# Nanobody variants against a TACK group glutaredoxin domain-containing protein

The target was a glutaredoxin domain-containing protein from the TACK group.

Target sequence: MVTKVKLYVSPQCPRCEVLKKALNEMGVKYDVLDISESDVMADLVMKDIFLTETPALELGNRFFYAEDLFNGDKLLIDKLREILKSKEEG

Starting nanobody sequence: QLQLVESGGGLVQAGGSLRLSCTASGSIDGMGWFRQGPGKEREFVASLSKSGGSTYYVDSVKGRFTISRDNAKNTLYLQMNSLKSEDTAVYYCAADVRRGYESTVHWGKGTRVTVSS

This is the structural model for those sequences.
């Protein structure tokens, strides 16, 4: 079973664009969800998740936040590869 | 044990203003406001990142509500202007608390806002 990758973004988010570019270059298939949309936040809190910063990645039942993926504005590419390699099957 | 205490709710006439406060007893990452109107599900209102650099609002309150934070007082504020009867709800403070890759949402008890015409 392929674990769905969800990318949580917001308007005017440079780090979101950096992460999208990296995922695209790695050939990773993902859905984009904008946290400024009311239904997106409602669904997240039902999972006991309240995002107040973007980007964030959801892989199965695990969340990885901007502070996990970036050092300042610099994407931690090796950590991203490690996270994606260990994707949750369900 | 983290506690969130809201205050500032009350009765206000349409077109009026009200300022809600939420004070946290401990360390938090992000904070925000949700509300639950009569017969409705709890809905997102506004949020503020830990750094204070990112704010998000539901469309129905944009331009009318402003979220802010005083880190010295560990207090979150919601300035509500141009209030409408549709804004009548119990307003809940919410805080994101993270430990490693795990996160939990902590909720206050709520403060009631009633907007009369």
């Amino acid at each position: 079973m392929v674990t769905k990758v969800k990318l949580y973004v917001s308007p005017q988010c440079p780090r979101c664009e950096v992460l999208k570019k990296a995922l695209n270059e790695m050939g990773v298939k993902y859905d984009v969800l904008d946290i400024s949309e009311s239904d997106v936040m409602a669904d997240l809190v039902m999972k006991d998740i309240f995002l107040t910063e973007t980007p964030a990645l959801e892989l199965g039942n695990r969340f990885f936040y901007a502070e996990d993926l970036f050092n300042g504005d610099k994407l931690l590419i090796d950590k991203l590869r490690e996270i994606l390699k260990s994707k949750e099957e369900g | 044990q983290l506690q969130l205490v809201e205050s500032g709710g009350g009765l206000v006439q349409a077109g009026g203003s009200l300022r809600l406060s939420c004070t946290a007893s401990g360390s938090i990452d992000g904070m925000g406001w949700f509300r639950q109107g009569p017969g409705k599900e709890r809905e997102f209102v506004a949020s503020l990142s830990k750094s204070g650099g990112s704010t998000y609002y539901v469309d129905s309150v944009k331009g009318r509500f402003t979220i802010s934070r005083d880190n010295a007082k560990n207090t979150l504020y919601l300035q509500m202007n141009s209030l409408k009867s549709e804004d009548t709800a119990v307003y809940y403070c919410a805080a994101d608390v993270r430990r490693g890759y795990e996160s939990t949402v902590h909720w206050g008890k709520g403060t009631r806002v009633t907007v009369s015409s």

The structures and binding effects described here, however plausible, were computed rather than measured.

## The Phe50 loop and the Ser10–Ile35 patch of the target

With D96F and G100M, the binder likely ranked below the starting design, which served as the first baseline. Binder Asp96 had packed against target Phe50, while Gly100 had made no lasting contact. The variant could not be placed reliably on the target. A bulky ring at position 96 may have crowded Phe50, but the two substitutions were not tested separately.

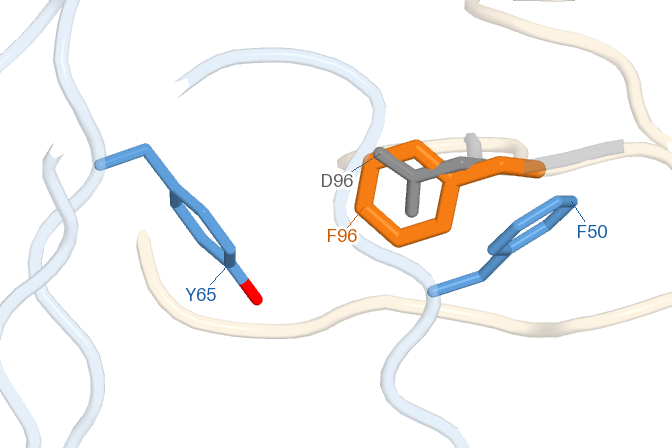
D96F near target Phe50 and Tyr65, with the old side chain in gray, the new one in orange and target residues in blue. Only one of the repeated predictions is pictured each time, with dashes for its possible hydrogen bonds; the text counts only contacts that most of the models share.

Applied to the baseline, M31I and Y56H were predicted to be roughly binding-neutral. Binder residue 31 only grazed target Phe50 and Thr52 in either form. His56 kept the tyrosine's hydrogen bond to target Ser10 and its packing on Ile35, though not its packing on Ser10, and binder Ser47 gained contact with target Thr52. One polar ring apparently stood in for another, and the baseline was retained.

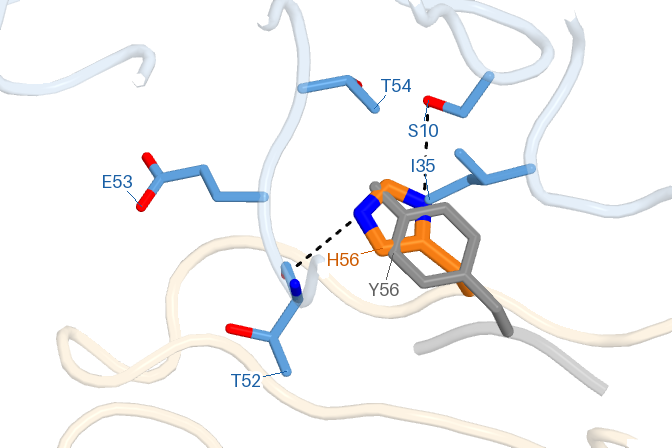
Y56H beside target Ser10, Ile35 and Thr52.

When Y56T and Y101G were made, predicted binding went up. The smaller Thr56 left target Ser10 and Ile35 to rest against Ser36, and Gly101 gave up the tyrosine's contact with target Asp68. Elsewhere, binder Phe34 reached target Met41, and binder Ser47 met target Thr52. Removing two large rings may have let the binder settle more closely, although neither substitution could be credited alone. This design became the baseline.

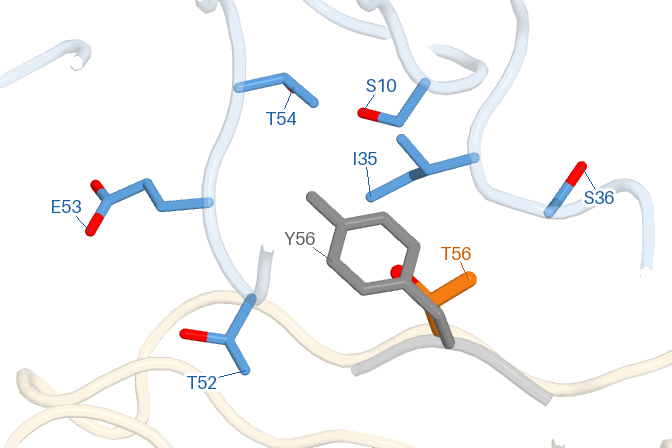
Y56T among target Ser10, Ile35 and Ser36.

As a result of L48I and V105R, much of the predicted affinity was lost. Binder Leu48 had only brushed target Thr52, whereas Val105 had lain against target Asp48, Ile49 and Phe50 and hydrogen-bonded to Asp48 through its backbone. No dependable binding arrangement emerged for the variant. A long, charged arginine plausibly fitted poorly where a compact nonpolar side chain had sat, though L48I may also have contributed.

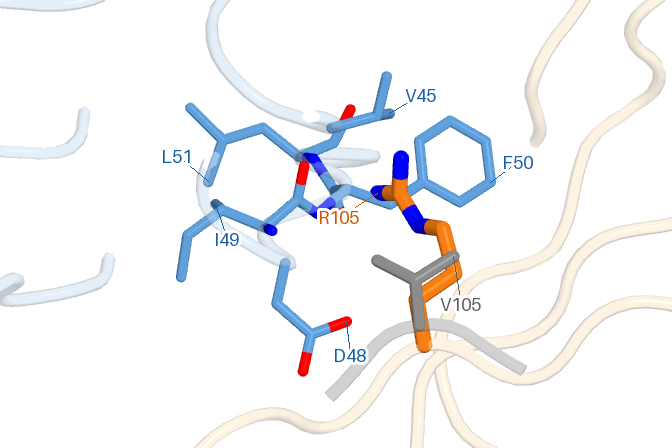
V105R, overlaid on the baseline pose, with target Asp48, Ile49 and Phe50.

For S103Y and T104P, binding was expected to fall. Binder Tyr103 packed against target Tyr65, which the serine had scarcely reached, but Pro104 lost most of the threonine's contact with target Asp48. Binder Ser47 and Asp96 also came away from target Thr52 and Phe50, respectively. Proline restricts the backbone and may have reshaped the binder loop at a cost that the new aromatic contact did not repay.

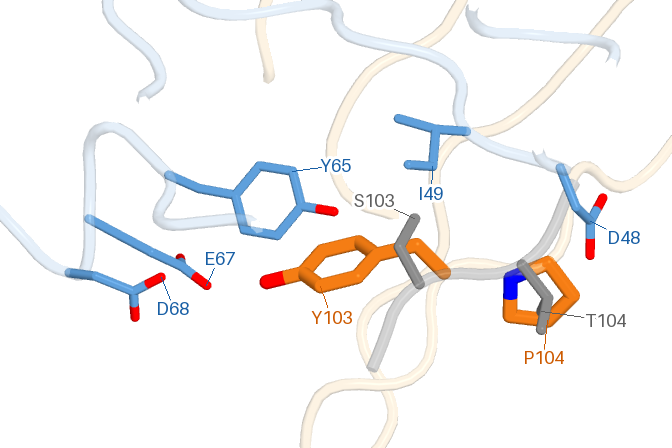
S103Y and T104P near target Asp48, Ile49 and Tyr65.

With G30A and S49Q in place, the target was predicted to be engaged far worse than by the baseline. Binder Gly30 had lightly touched target Thr52, and binder Ser49 had packed against target Glu53. The variant's position on the target was uncertain. Both substitutions added volume, which suggested limited room beside this target loop, although alanine could also have disturbed a backbone shape that required glycine.

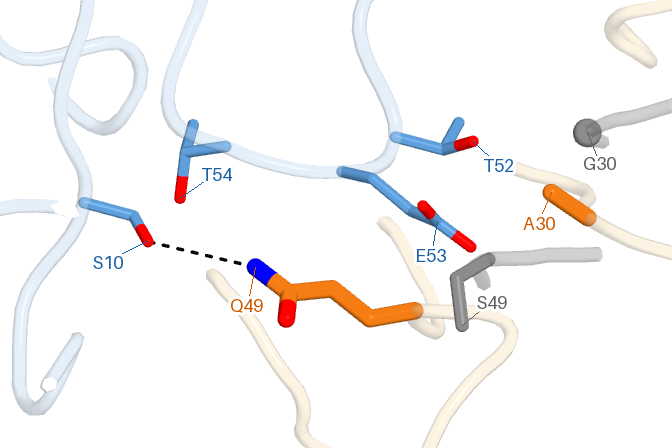
G30A and S49Q beside target Thr52 and Glu53.

## Target Tyr65 and its acidic neighbors

With D96S and S103K, the binder likely ranked above the baseline. Binder Ser96 stayed against target Phe50 and added a hydrogen bond to its backbone. Lys103, replacing a serine with only marginal contacts, formed a backbone-to-backbone hydrogen bond with target Phe50, a backbone hydrogen bond and packing with Tyr65, and a salt bridge with Glu67.

Nearby, binder Arg98 gained a salt bridge with target Asp68, and binder Glu102 bonded to the backbone of target Phe63. Binder Phe44, Ser47 and Val105 gave up some contacts, and binder Asp29 came close to the like-charged target Glu67. Removing a negative charge and adding a positive one probably suited this acidic surface. Both substitutions were carried into the new baseline.

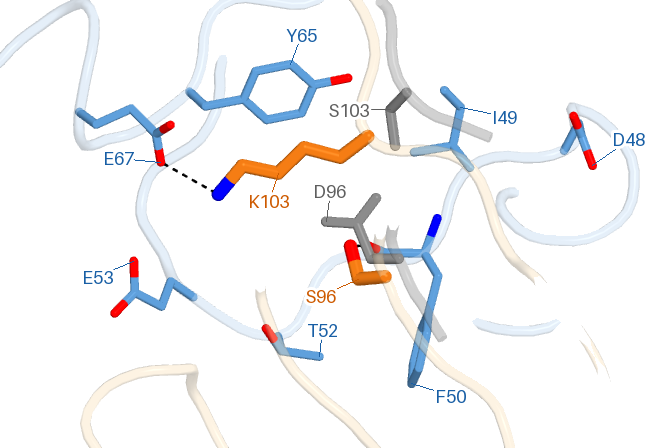
D96S and S103K with target Phe50, Tyr65 and Glu67.

Applied to this baseline, K50L and R98H strongly disfavored predicted binding. Binder Arg98 had packed against target Tyr65 and formed salt bridges with Glu67 and Asp68, while the shorter, mostly neutral histidine offered only a hydrogen bond to Glu67. Binder residue 50 lost its faint contact with target Thr52 and Glu53. Binder Ser49 gained a hydrogen bond to target Glu53, but binder Glu102 lost its bond to target Phe63. The missing salt bridges were the likeliest cause, though not an isolated one.

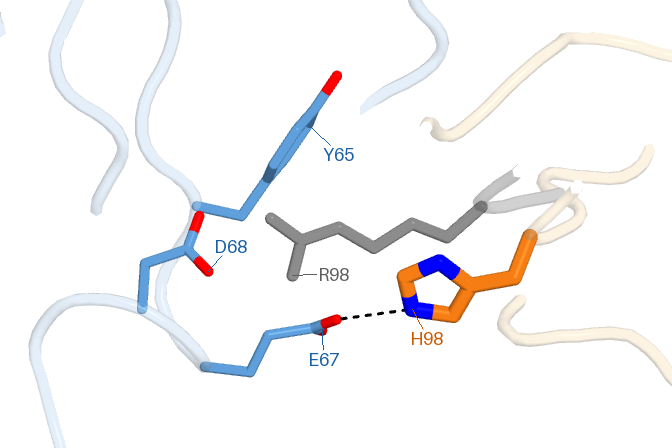
R98H facing target Tyr65, Glu67 and Asp68.

When T56Y and K103S restored two starting residues, computed binding went down sharply. Binder Tyr56 traded contact with target Ser36 for packing on Ser10 and Ile35 and a hydrogen bond to Thr54. Ser103 lacked the lysine's bonds to target Phe50, Tyr65 and Glu67, and neighboring binder Glu102 lost its hydrogen bonds to target Phe63 and Tyr65. The tyrosine's added contacts evidently did not offset the loss of this network, and may not have been favorable themselves.

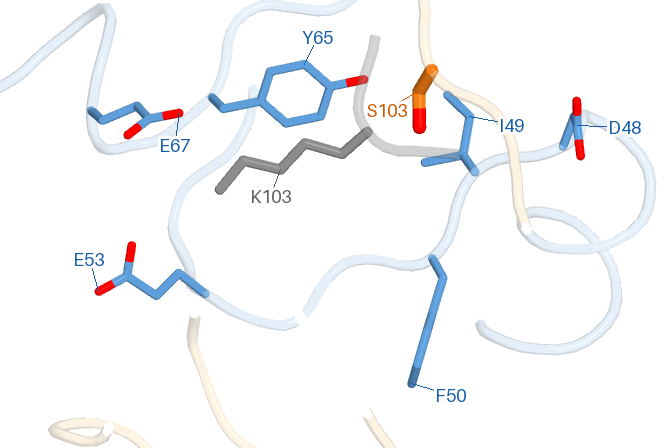
K103S near target Phe50, Tyr65 and Glu67.

As a result of S96I and K103Y, a large share of modelled affinity was lost. Binder Ile96 packed against target Phe50 and Thr52 but could not make the serine's hydrogen bond. Tyr103 still lay against target Tyr65, without the lysine's hydrogen bonds or salt bridge. Binder Arg98 and Glu102 also lost contacts, while Phe44 and Val58 gained some. Extra packing thus appeared to be a poor replacement for polar interactions here.

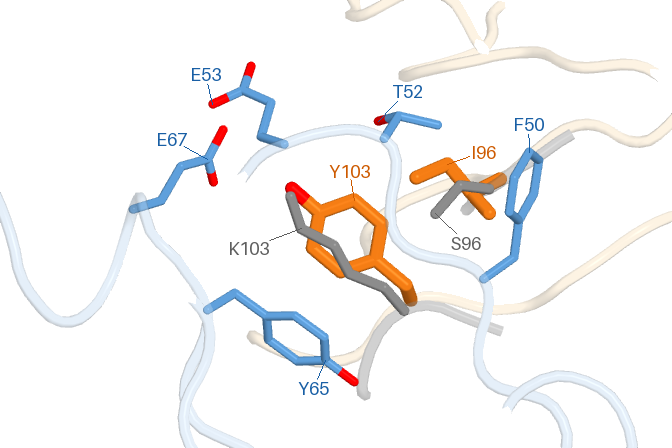
S96I and K103Y among target Phe50, Thr52, Tyr65 and Glu67.

For S96K and R98Y, binding was expected to fall steeply. The substitutions removed the binder hydroxyl that had bonded to the target Phe50 backbone and the charge that had paired with target Glu67 and Asp68. No trustworthy complex was obtained, so the new contacts were unknown. A positive charge at binder position 96 apparently could not stand in for the one at 98.

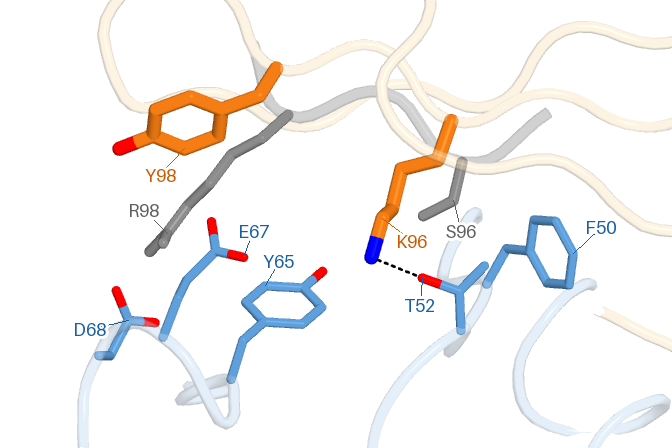
S96K and R98Y with target Phe50, Glu67 and Asp68.

## The flanks of target Phe50 and the Phe63 strand

With A94Y and E102M in place, predicted engagement of the target was far poorer than with the baseline. Binder Ala94 had sat against target Phe50. Binder Glu102 had packed on target Ile49 and Phe63 and hydrogen-bonded to Tyr65 and the Phe63 backbone. The variant had no well-defined placement. Tyrosine may have overfilled the space beside Phe50, and methionine was ill-equipped to maintain those hydrogen bonds.

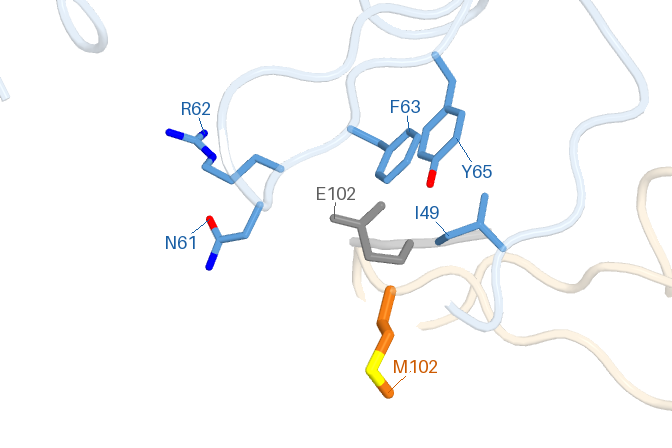
E102M, overlaid on the baseline pose, with target Ile49, Phe63 and Tyr65.

With A94I and V105K, the binder likely ranked far below the baseline. Both original residues had packed against target Phe50, and Val105 had also contacted target Asp48 through packing and a backbone-to-backbone hydrogen bond. The complex again could not be modelled with confidence. The result echoed earlier designs that enlarged binder residue 94 or charged residue 105, although each of those also carried a second substitution.

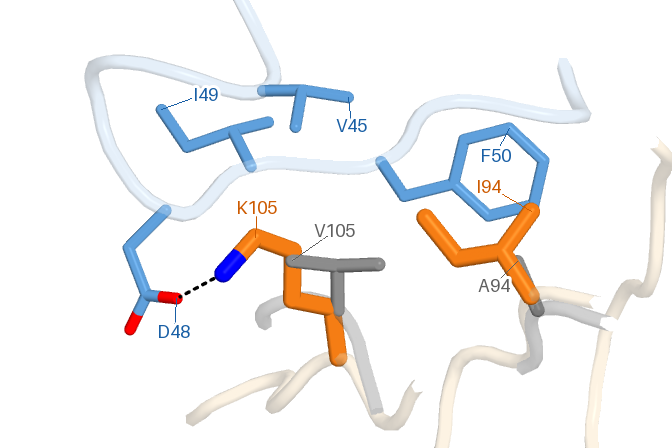
A94I and V105K around target Val45, Asp48 and Phe50.

Applied to the baseline, G30A and A95V were predicted to disfavor binding heavily. Binder Gly30 and Ala95 had only skimmed target Thr52 and Phe50, respectively, and the variant found no reliable position. Such slight contacts did not explain so large an effect. The added bulk may instead have altered the binder's own loops.

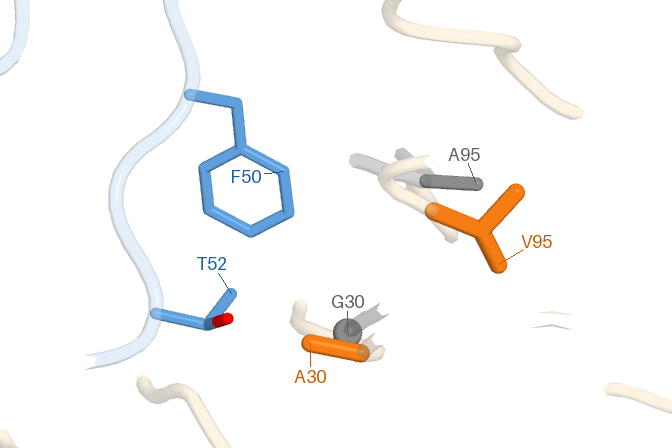
G30A and A95V near target Phe50 and Thr52.

When L48F and E102Q were made, predicted binding went up. Binder Phe48, like the leucine, hardly reached target Thr52. Gln102 kept the packing on target Ile49 and the hydrogen bond to Tyr65, but left Phe63 and bonded to the backbone of Asn61. A neutral amide can donate a hydrogen bond to a backbone carbonyl and may have suited the acidic target better, although an indirect effect of Phe48 remained possible. This design became the baseline.

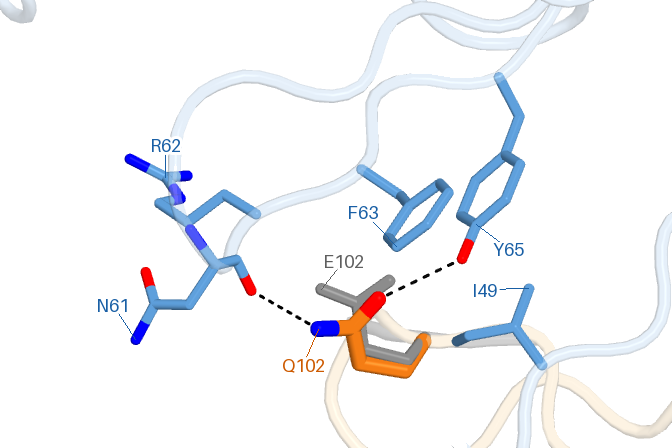
E102Q beside target Ile49, Asn61, Phe63 and Tyr65.

As a result of D29R and G30R, predicted affinity suffered a large loss. Binder Asp29 had sat near the like-charged target Glu67, and Gly30 had made glancing contact with target Thr52. Reversing the charge could in principle have relieved repulsion, but no credible complex was available to show it. Every design that replaced binder Gly30 fared far worse, which implicated that position without isolating it.

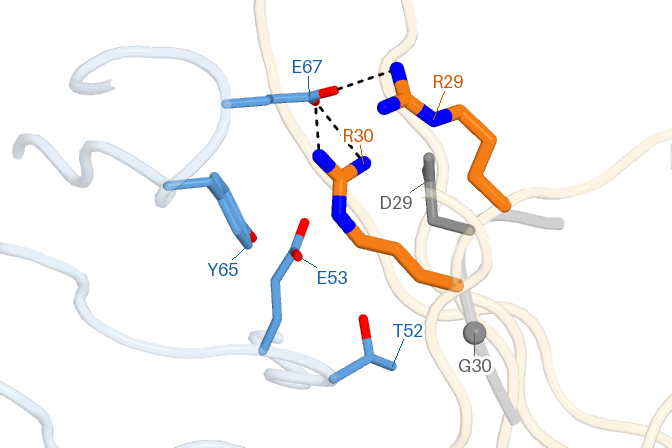
D29R and G30R near target Thr52 and Glu67.

## The interface as a whole

The best design combined L48F, Y56T, D96S, Y101G, E102Q and S103K. It was predicted to bind far better than the starting design, and its interface was modelled with moderate confidence.

Final nanobody sequence: QLQLVESGGGLVQAGGSLRLSCTASGSIDGMGWFRQGPGKEREFVASFSKSGGSTTYVDSVKGRFTISRDNAKNTLYLQMNSLKSEDTAVYYCAASVRRGGQKTVHWGKGTRVTVSS

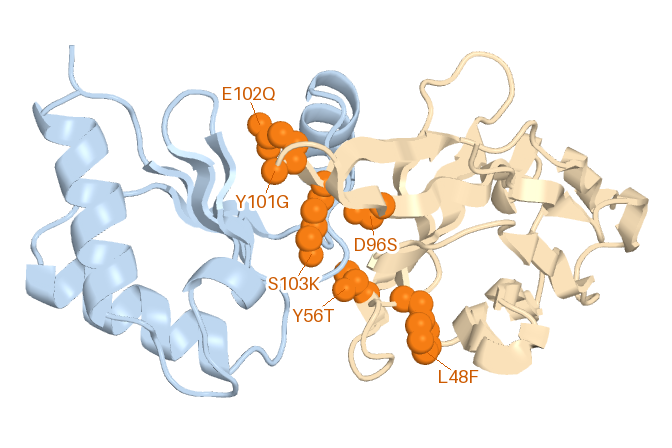
The final complex, with the target in pale blue, the binder in pale orange and side chains that differ from the start as orange spheres.

The predictions favored a binder that paired a nonpolar core with a polar, positively charged edge. In the core, binder Phe34, Phe44, Ala94, Val105 and Trp107 covered target Met41, Val45 and Phe50, while a small hydroxyl side chain at binder position 96 bonded to the Phe50 backbone. At the edge, long cationic side chains at binder positions 98 and 103 lay against target Tyr65 and paired with the acidic Glu67–Asp68 patch, supported by a neutral hydrogen-bonding amide at 102. Small residues at binder positions 56 and 101 were jointly preferred to tyrosines.

Because substitutions came in pairs, the preferences at single positions remained inferences. Within that limit, the predictions argued against replacing binder Gly30, adding bulk at positions 49 and 94 to 96, placing a long charged residue at 105, or giving up the positive charges at 98 and 103.